Student: The target is a bacterial MoaD family protein: MDMKVKFFAYIRDYTNSREIEFGYCKTVRELLQRLCKKYGQKFKDRVFKGEELSGEVLILVNGRDIVHLNHLNTTLNEDDEICIFPVIAGG

The starting design is a minibinder of 94 residues: SVEEMRRFLKEDLGGAPFLFVVNGVLNDEQVEVVVDLLAAAAMEGKENEVKNAVVEYVERSGKRRGFSERSVERRVEIARDAMEFMIEKILKRL

Backbone model:
Amino acid sequence: MDMKVKFFAYIRDYTNSREIEFGYCKTVRELLQRLCKKYGQKFKDRVFKGEELSGEVLILVNGRDIVHLNHLNTTLNEDDEICIFPVIAGG
Amino acid sequence: SVEEMRRFLKEDLGGAPFLFVVNGVLNDEQVEVVVDLLAAAAMEGKENEVKNAVVEYVERSGKRRGFSERSVERRVEIARDAMEFMIEKILKRL
Repeated sequence: MDMKVKFFAYIRDYTNSREIEFGYCKTVRELLQRLCKKYGQKFKDRVFKGEELSGEVLILVNGRDIVHLNHLNTTLNEDDEICIFPVIAGG
Repeated sequence: SVEEMRRFLKEDLGGAPFLFVVNGVLNDEQVEVVVDLLAAAAMEGKENEVKNAVVEYVERSGKRRGFSERSVERRVEIARDAMEFMIEKILKRL
């Protein structure tokens, strides 16, 4: 089974997709790094600031914000649903 | 029941999407009202009416607060997608 990744609002401007099936990743960090390679610099700039999350995206694993889990080190399972939303920051 | 749906929206699902809406547009009290309205509307198949009302409020509120047209459009897009996500989860539960 593949992981399901959903993109919301203007995140879709960078992915041109609402939803994809994606190969298993052990952690949120690995998932995001591979997504950055797939979608390029503009996507990367929204997700990361250096090696840390930018604060411009909200990442849910099975409906729960990774802030309440283990952040970038959050462990993923096969069949997990990951949602990536933009955060309304700076207007 | 409505009460079960409210709990689902607040505890199992609604935390993160509502934080995302509140973070720029709605305060905590407004989020609770939206959760209550959506839970009740789900029992009658009227959840899209709640979505439309929230989206309209976000647009009006943004304009009244003096945000740029682009900022208002992005806020509306975020609100719409958050409501659609919640409605999708509601329909799966029903």

Where do they meet?

Tutor: Binder helix 5 lies across the target's strands and neighbouring loops. Binder I78 rests against target P86 and I88, and binder F85 against target F8 and C83. Binder D81, E88 and K89 form salt bridges with target R12, K6 and E81, respectively. Every structure and binding outcome here is predicted rather than measured.

Student: The first trial is E77L, in binder helix 5, where the glutamate touches target A9. Is the variant likely to gain or lose affinity?

Tutor: Likely neither; predicted affinity holds, and the starting design remains the incumbent, our best so far. The leucine touches target Y10 as well as A9, but this extra nonpolar contact seems to add little.

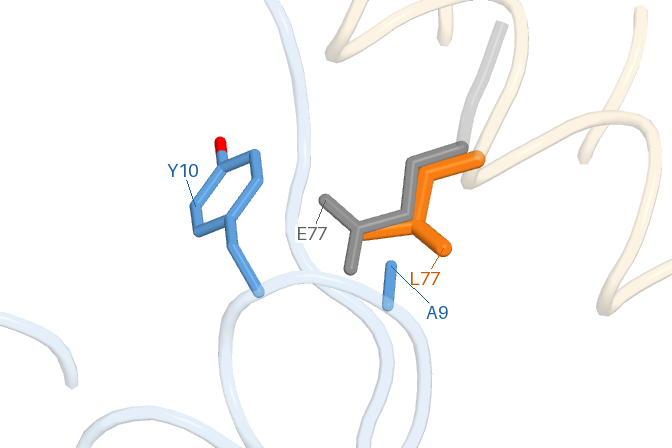
E77L beside target A9 and Y10, with the old side chain gray, the new one orange and target residues blue. Only one of the repeated predictions is pictured each time, with dashes for its possible hydrogen bonds; the text follows the consensus of the predictions, so the two can differ.

Student: G15, in binder helix 2, has no lasting target contact. Tell me plainly whether G15D helps or harms binding.

Tutor: It helps, by the prediction, and becomes the incumbent. D15 lies against target R64 and D65, forms a hydrogen bond to the backbone of D65, and shares a backbone hydrogen bond with target G63. Binder I78 also reaches target Y10. The aspartate probably gives helix 2 an anchor on this polar loop.

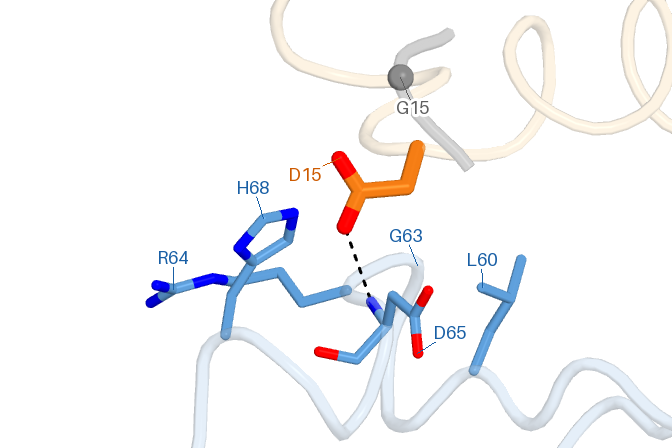
G15D with target L60, G63, R64, D65 and H68.

Student: Binder V22, also in helix 2, sits against target V87. Any binding benefit from V22K?

Tutor: None. It's a predicted liability, so valine stays. The lysine reaches target L58 and forms a salt bridge with D65, but leaves V87, while binder I78 loses target Y10. An exposed charge pair may be poor compensation for that nonpolar packing.

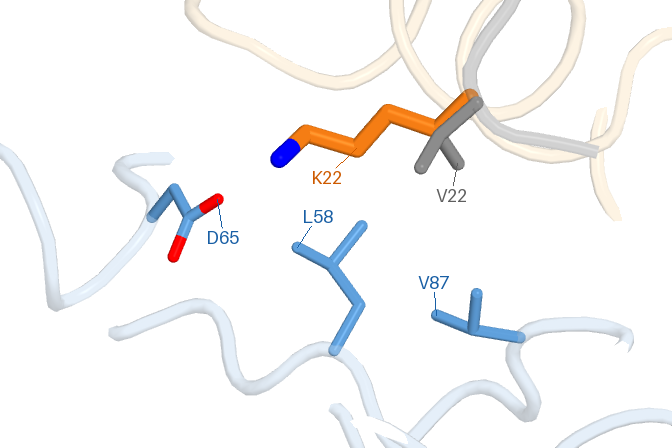
V22K with target L58, D65 and V87.

Student: The next trial pairs V22I with F85Y in helix 5, where the binder's phenylalanine meets target F8, C83 and F85. Does the pair make the binder stick better?

Tutor: Yes, it improves modelled binding, and both substitutions carry forward. I22 keeps the contact with target V87, while Y85 keeps the ring's packing and adds a hydrogen bond to target E81. Both preserve nonpolar contacts while extending the side chain, which may explain the gain, though neither can be credited alone.

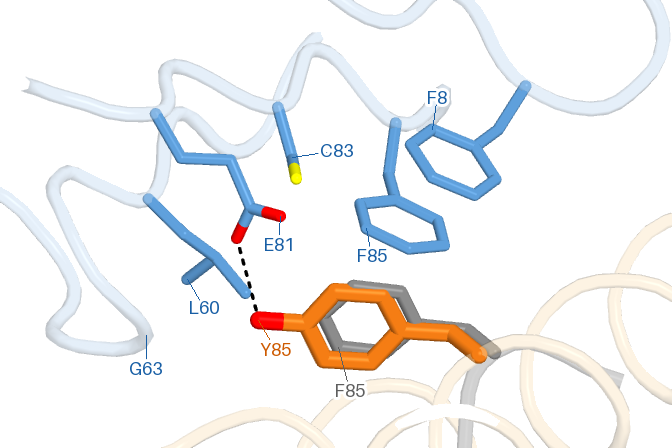
Binder F85Y with target residues including F8, E81, C83 and F85.

Student: Binder D12, in helix 1, makes no consistent contact with the target. Is D12E likely to gain or lose affinity?

Tutor: It is predicted to gain, and joins the incumbent. The glutamate has the same charge and a longer reach, but it finds no regular partner on the target either. The contacts don't explain this result.

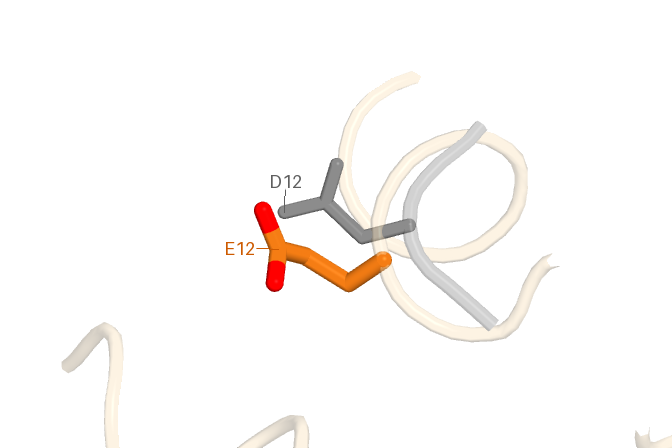
D12E, with no target residue near enough to draw.

Student: E47A and N52D change helix 4 residues that don't engage the target. They come with A82V in helix 5, where the alanine just grazes target F85. Does the set help or harm?

Tutor: It helps predicted binding, and all three are kept. V82 now sits against target F85, while binder A47 and D52 stay out of contact. A larger nonpolar side chain plausibly fills space beside the ring, but the trial doesn't separate that from the two changes in charge.

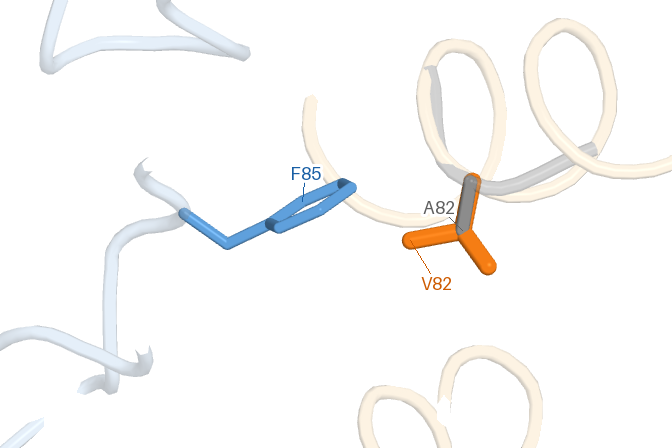
A82V beside target F85.

Student: G45 lies in a binder loop, without a stable target contact. Any benefit from G45E?

Tutor: None. Computed binding weakens, and the glycine stays. The glutamate doesn't engage the target, and among the shifts elsewhere, binder Y85 loses contact with target F85. Glycine allows backbone angles that other residues find costly, so replacing it may disturb the loop and affect the interface indirectly.

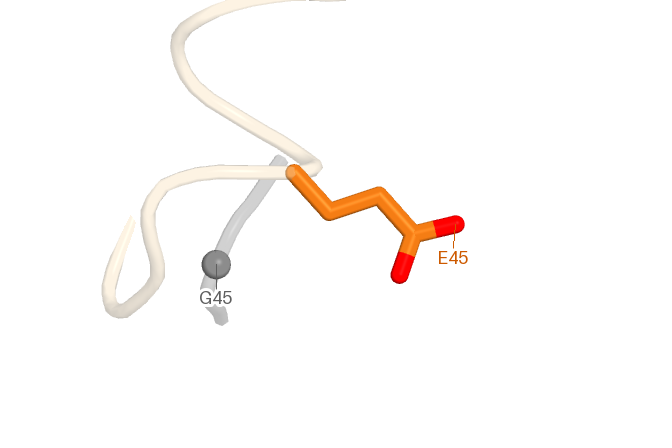
G45E, with the old binder laid onto the new pose and no target residue near enough to draw.

Student: D15G restores the original glycine where the aspartate engages target G63, R64 and D65. Does that make the binder stick better?

Tutor: No, it makes predicted binding worse, so D15 stays. Glycine keeps the backbone hydrogen bond with target G63 but gives up R64 and D65, and binder I78 loses target Y10. Together with G15D, this suggests that the aspartate contributes something the bond to G63 cannot supply alone.

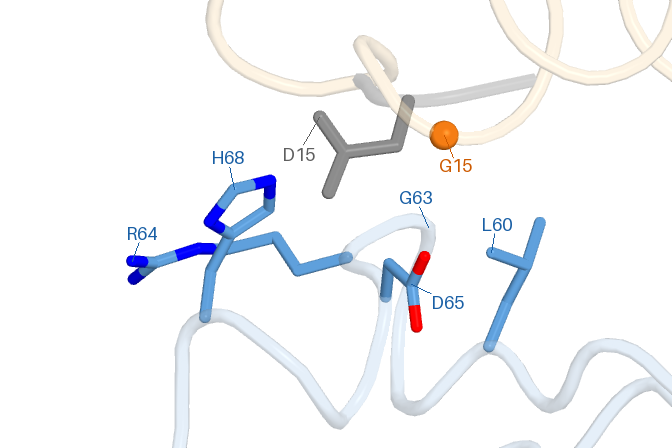
D15G with target L60, G63, R64, D65 and H68.

Student: Binder R75, in helix 5, leans on target I88. Would you expect R75F to gain or lose affinity?

Tutor: To lose a great deal, according to the prediction, so the incumbent stands. Phenylalanine still touches I88, though binder I78 loses target Y10. Those contacts hardly explain so large a drop. Perhaps this position suits arginine because its stem can pack while its charged tip stays in water.

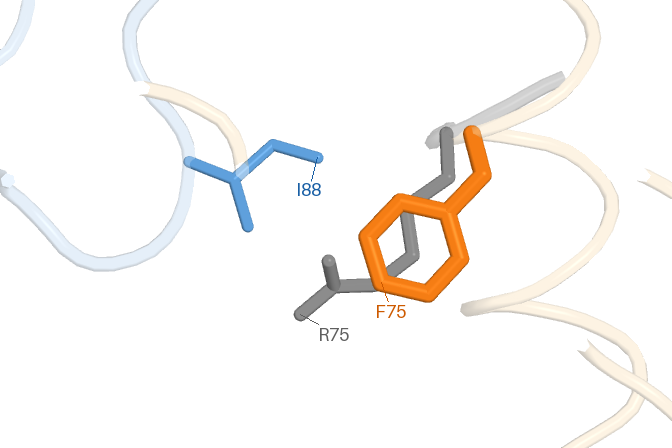
R75F beside target I88.

Student: Binder I78, in helix 5, nestles among target Y10, P86 and I88. Tell me plainly whether I78V helps or harms.

Tutor: It harms modelled binding and is dropped. Valine retains only I88 of those partners, and new contacts from binder N23 to target V87 and I88 apparently don't compensate. Isoleucine's extra carbon probably lets it span this hydrophobic patch.

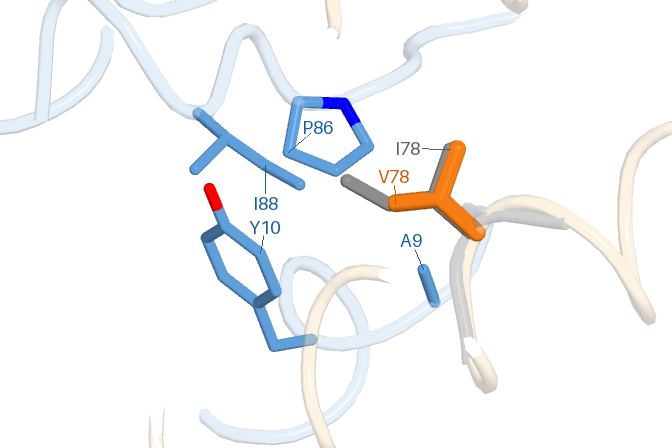
I78V with target A9, Y10, P86 and I88.

Student: V25L is in a binder loop and Y57H is in helix 4, and neither old residue holds a target contact. Any binding benefit from the two together?

Tutor: Yes, a predicted benefit, and the pair enters the incumbent. Neither new residue settles against the target, so the contacts offer no explanation. An effect on the binder's own fold is possible, from either substitution or both.

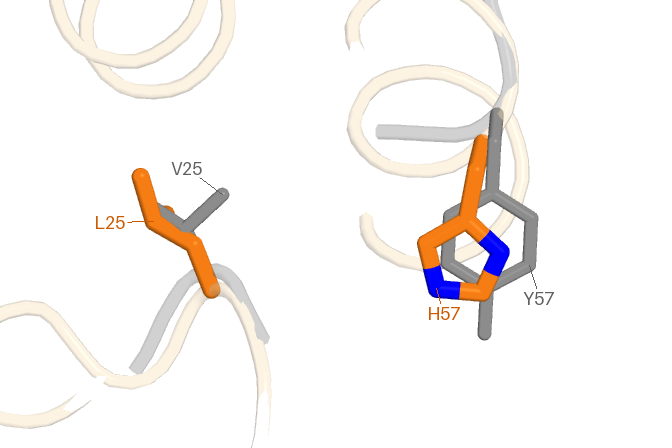
V25L and Y57H, with no target residue near enough to draw.

Student: Binder D81, in helix 5, touches target F8, forms a hydrogen bond to the backbone of A9 and pairs with R12. Does D81Y make the binder stick better?

Tutor: No, predicted binding is far worse, and D81 stays. The variant cannot be placed reliably on the target, so there are no new contacts to describe. Tyrosine removes the charge that pairs with R12 and is probably too bulky for a spot so close to the target's backbone.

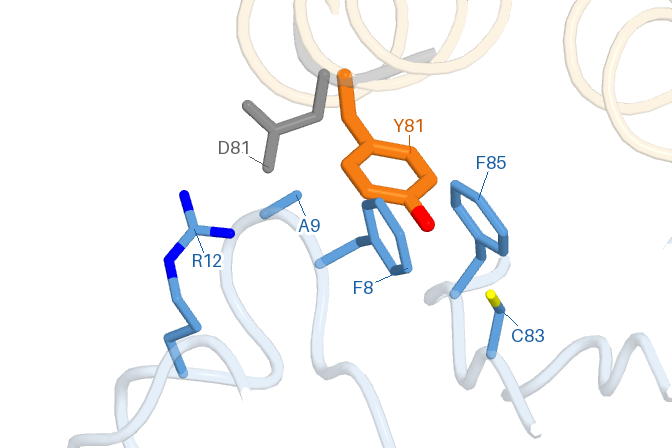
D81Y laid onto the earlier design's pose, with target F8, A9, R12, C83 and F85.

Student: L19A comes with R74E. Binder L19, in helix 2, contacts target L58 and F85, while binder R74, in helix 5, touches target Y10 near the like charge of R46. Is affinity likely to rise or fall?

Tutor: It is predicted to fall sharply, and neither is kept. A19 retains target F85 but loses L58. E74 keeps Y10 and ends the like-charge pairing, yet binder E77 and I78 lose Y10, and binder I22 loses L58. Lost packing may outweigh any electrostatic relief, though the blame can't be assigned to one substitution.

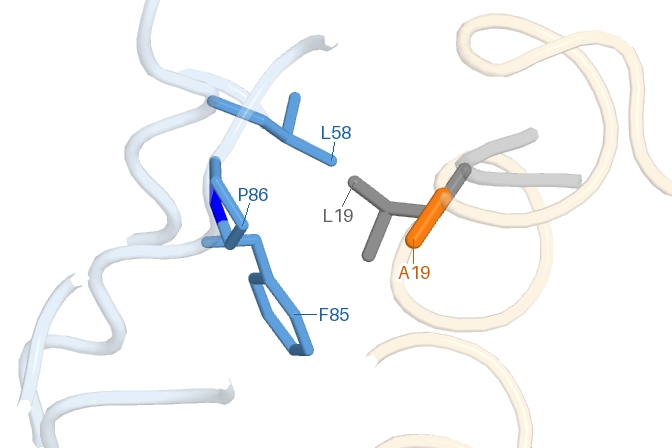
L19A with target L58, F85 and P86.

Student: Binder D15 holds the target loop from G63 to D65, and binder Y85 now lies against target F8, L60, C83 and F85. Do D15T and Y85K together help or harm?

Tutor: They harm computed binding severely, leaving the incumbent unchanged. No dependable bound arrangement emerges. Threonine removes the negative charge beside the loop, and lysine puts a charge where a ring covered nonpolar surface. Either or both could be responsible.

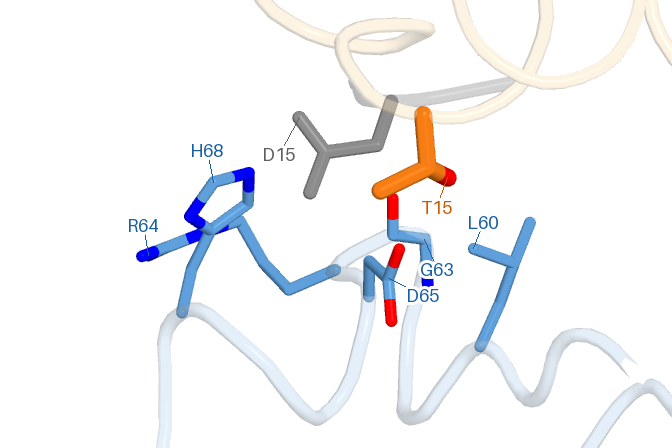
D15T laid onto the earlier design's pose, with target L60, G63, R64, D65 and H68.

Student: What about L19Y with E77R? The leucine touches target L58 and F85, and the glutamate touches target A9 and Y10. Any benefit?

Tutor: None. The pair is a major predicted liability and is discarded. Y19 keeps the leucine's partners and adds target P86, with a hydrogen bond to its backbone. R77 bonds to the backbone of target A9 and forms a salt bridge with D13. However, binder I22 loses target L58 and V87, and binder D81 loses target F8. The larger side chains may win their contacts by displacing more valuable ones.

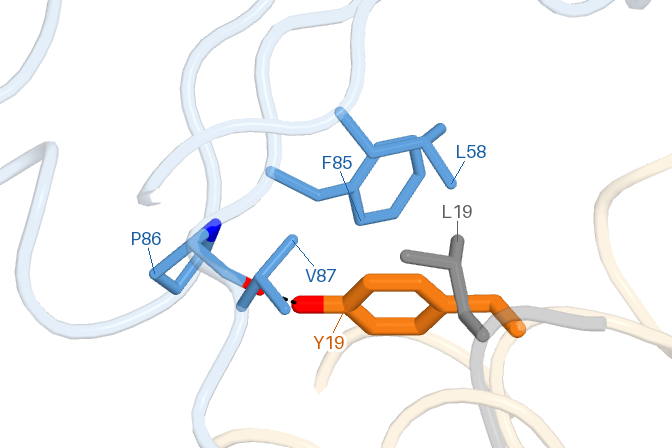
L19Y with target L58, F85, P86 and V87.

Student: Binder L13, in helix 1, only brushes target G63, while I78 contacts target Y10, P86 and I88. Does L13V with I78A make the binder stick better?

Tutor: No, modelled binding is much worse, and the incumbent stays. V13 still brushes G63, but A78 only skims target A9 and I88. Binder I22, R75 and E77 also lose packing contacts. Given I78V, shortening I78 is the likelier cause, although L13V is not tested alone.

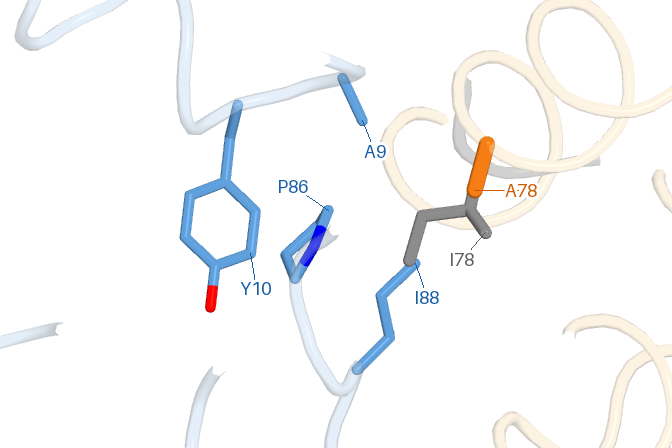
I78A with target A9, Y10, P86 and I88.

Student: Which design is best overall?

Tutor: The one carrying D12E, G15D, V22I, V25L, E47A, N52D, Y57H, A82V and F85Y. It is predicted to bind far better than the start, with a confidently modelled interface. Its sequence is: SVEEMRRFLKEELGDAPFLFVINGLLNDEQVEVVVDLLAAAAMEGKANEVKDAVVEHVERSGKRRGFSERSVERRVEIARDVMEYMIEKILKRL

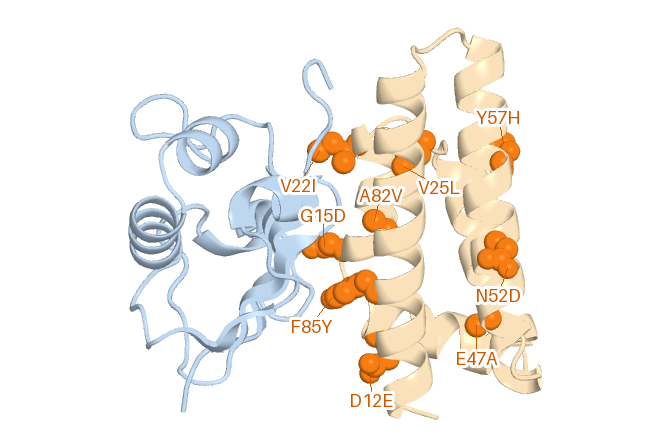
The final complex, with the target pale blue, the binder pale orange and side chains that differ from the start as orange spheres.

Student: So what does this target want from a binder?

Tutor: The predictions favor nonpolar packing from two helices, held by acidic anchors. On binder helix 2, that means aspartate at 15 for the target's G63 to D65 loop, and aliphatic side chains at 19 and 22 for target L58, F85 and V87. Binder N23 bonds to the backbone of target P86 and I88, though no trial varies it.

On helix 5, they favor arginine over phenylalanine at 75, isoleucine at 78 to span target Y10, P86 and I88, and aspartate at 81 for target A9 and R12. Valine at 82 and an aromatic ring at 85 cover the target's strands, though the evidence for both comes from combined substitutions.

They disfavor shortening binder I78, putting lysine at 22 or tyrosine at 81, and replacing the loop glycine at 45 with glutamate. Shrinking or enlarging L19 also fares badly in the pairs tried. A new salt bridge or hydrogen bond tends to bring no predicted gain here when existing packing is lost along the way.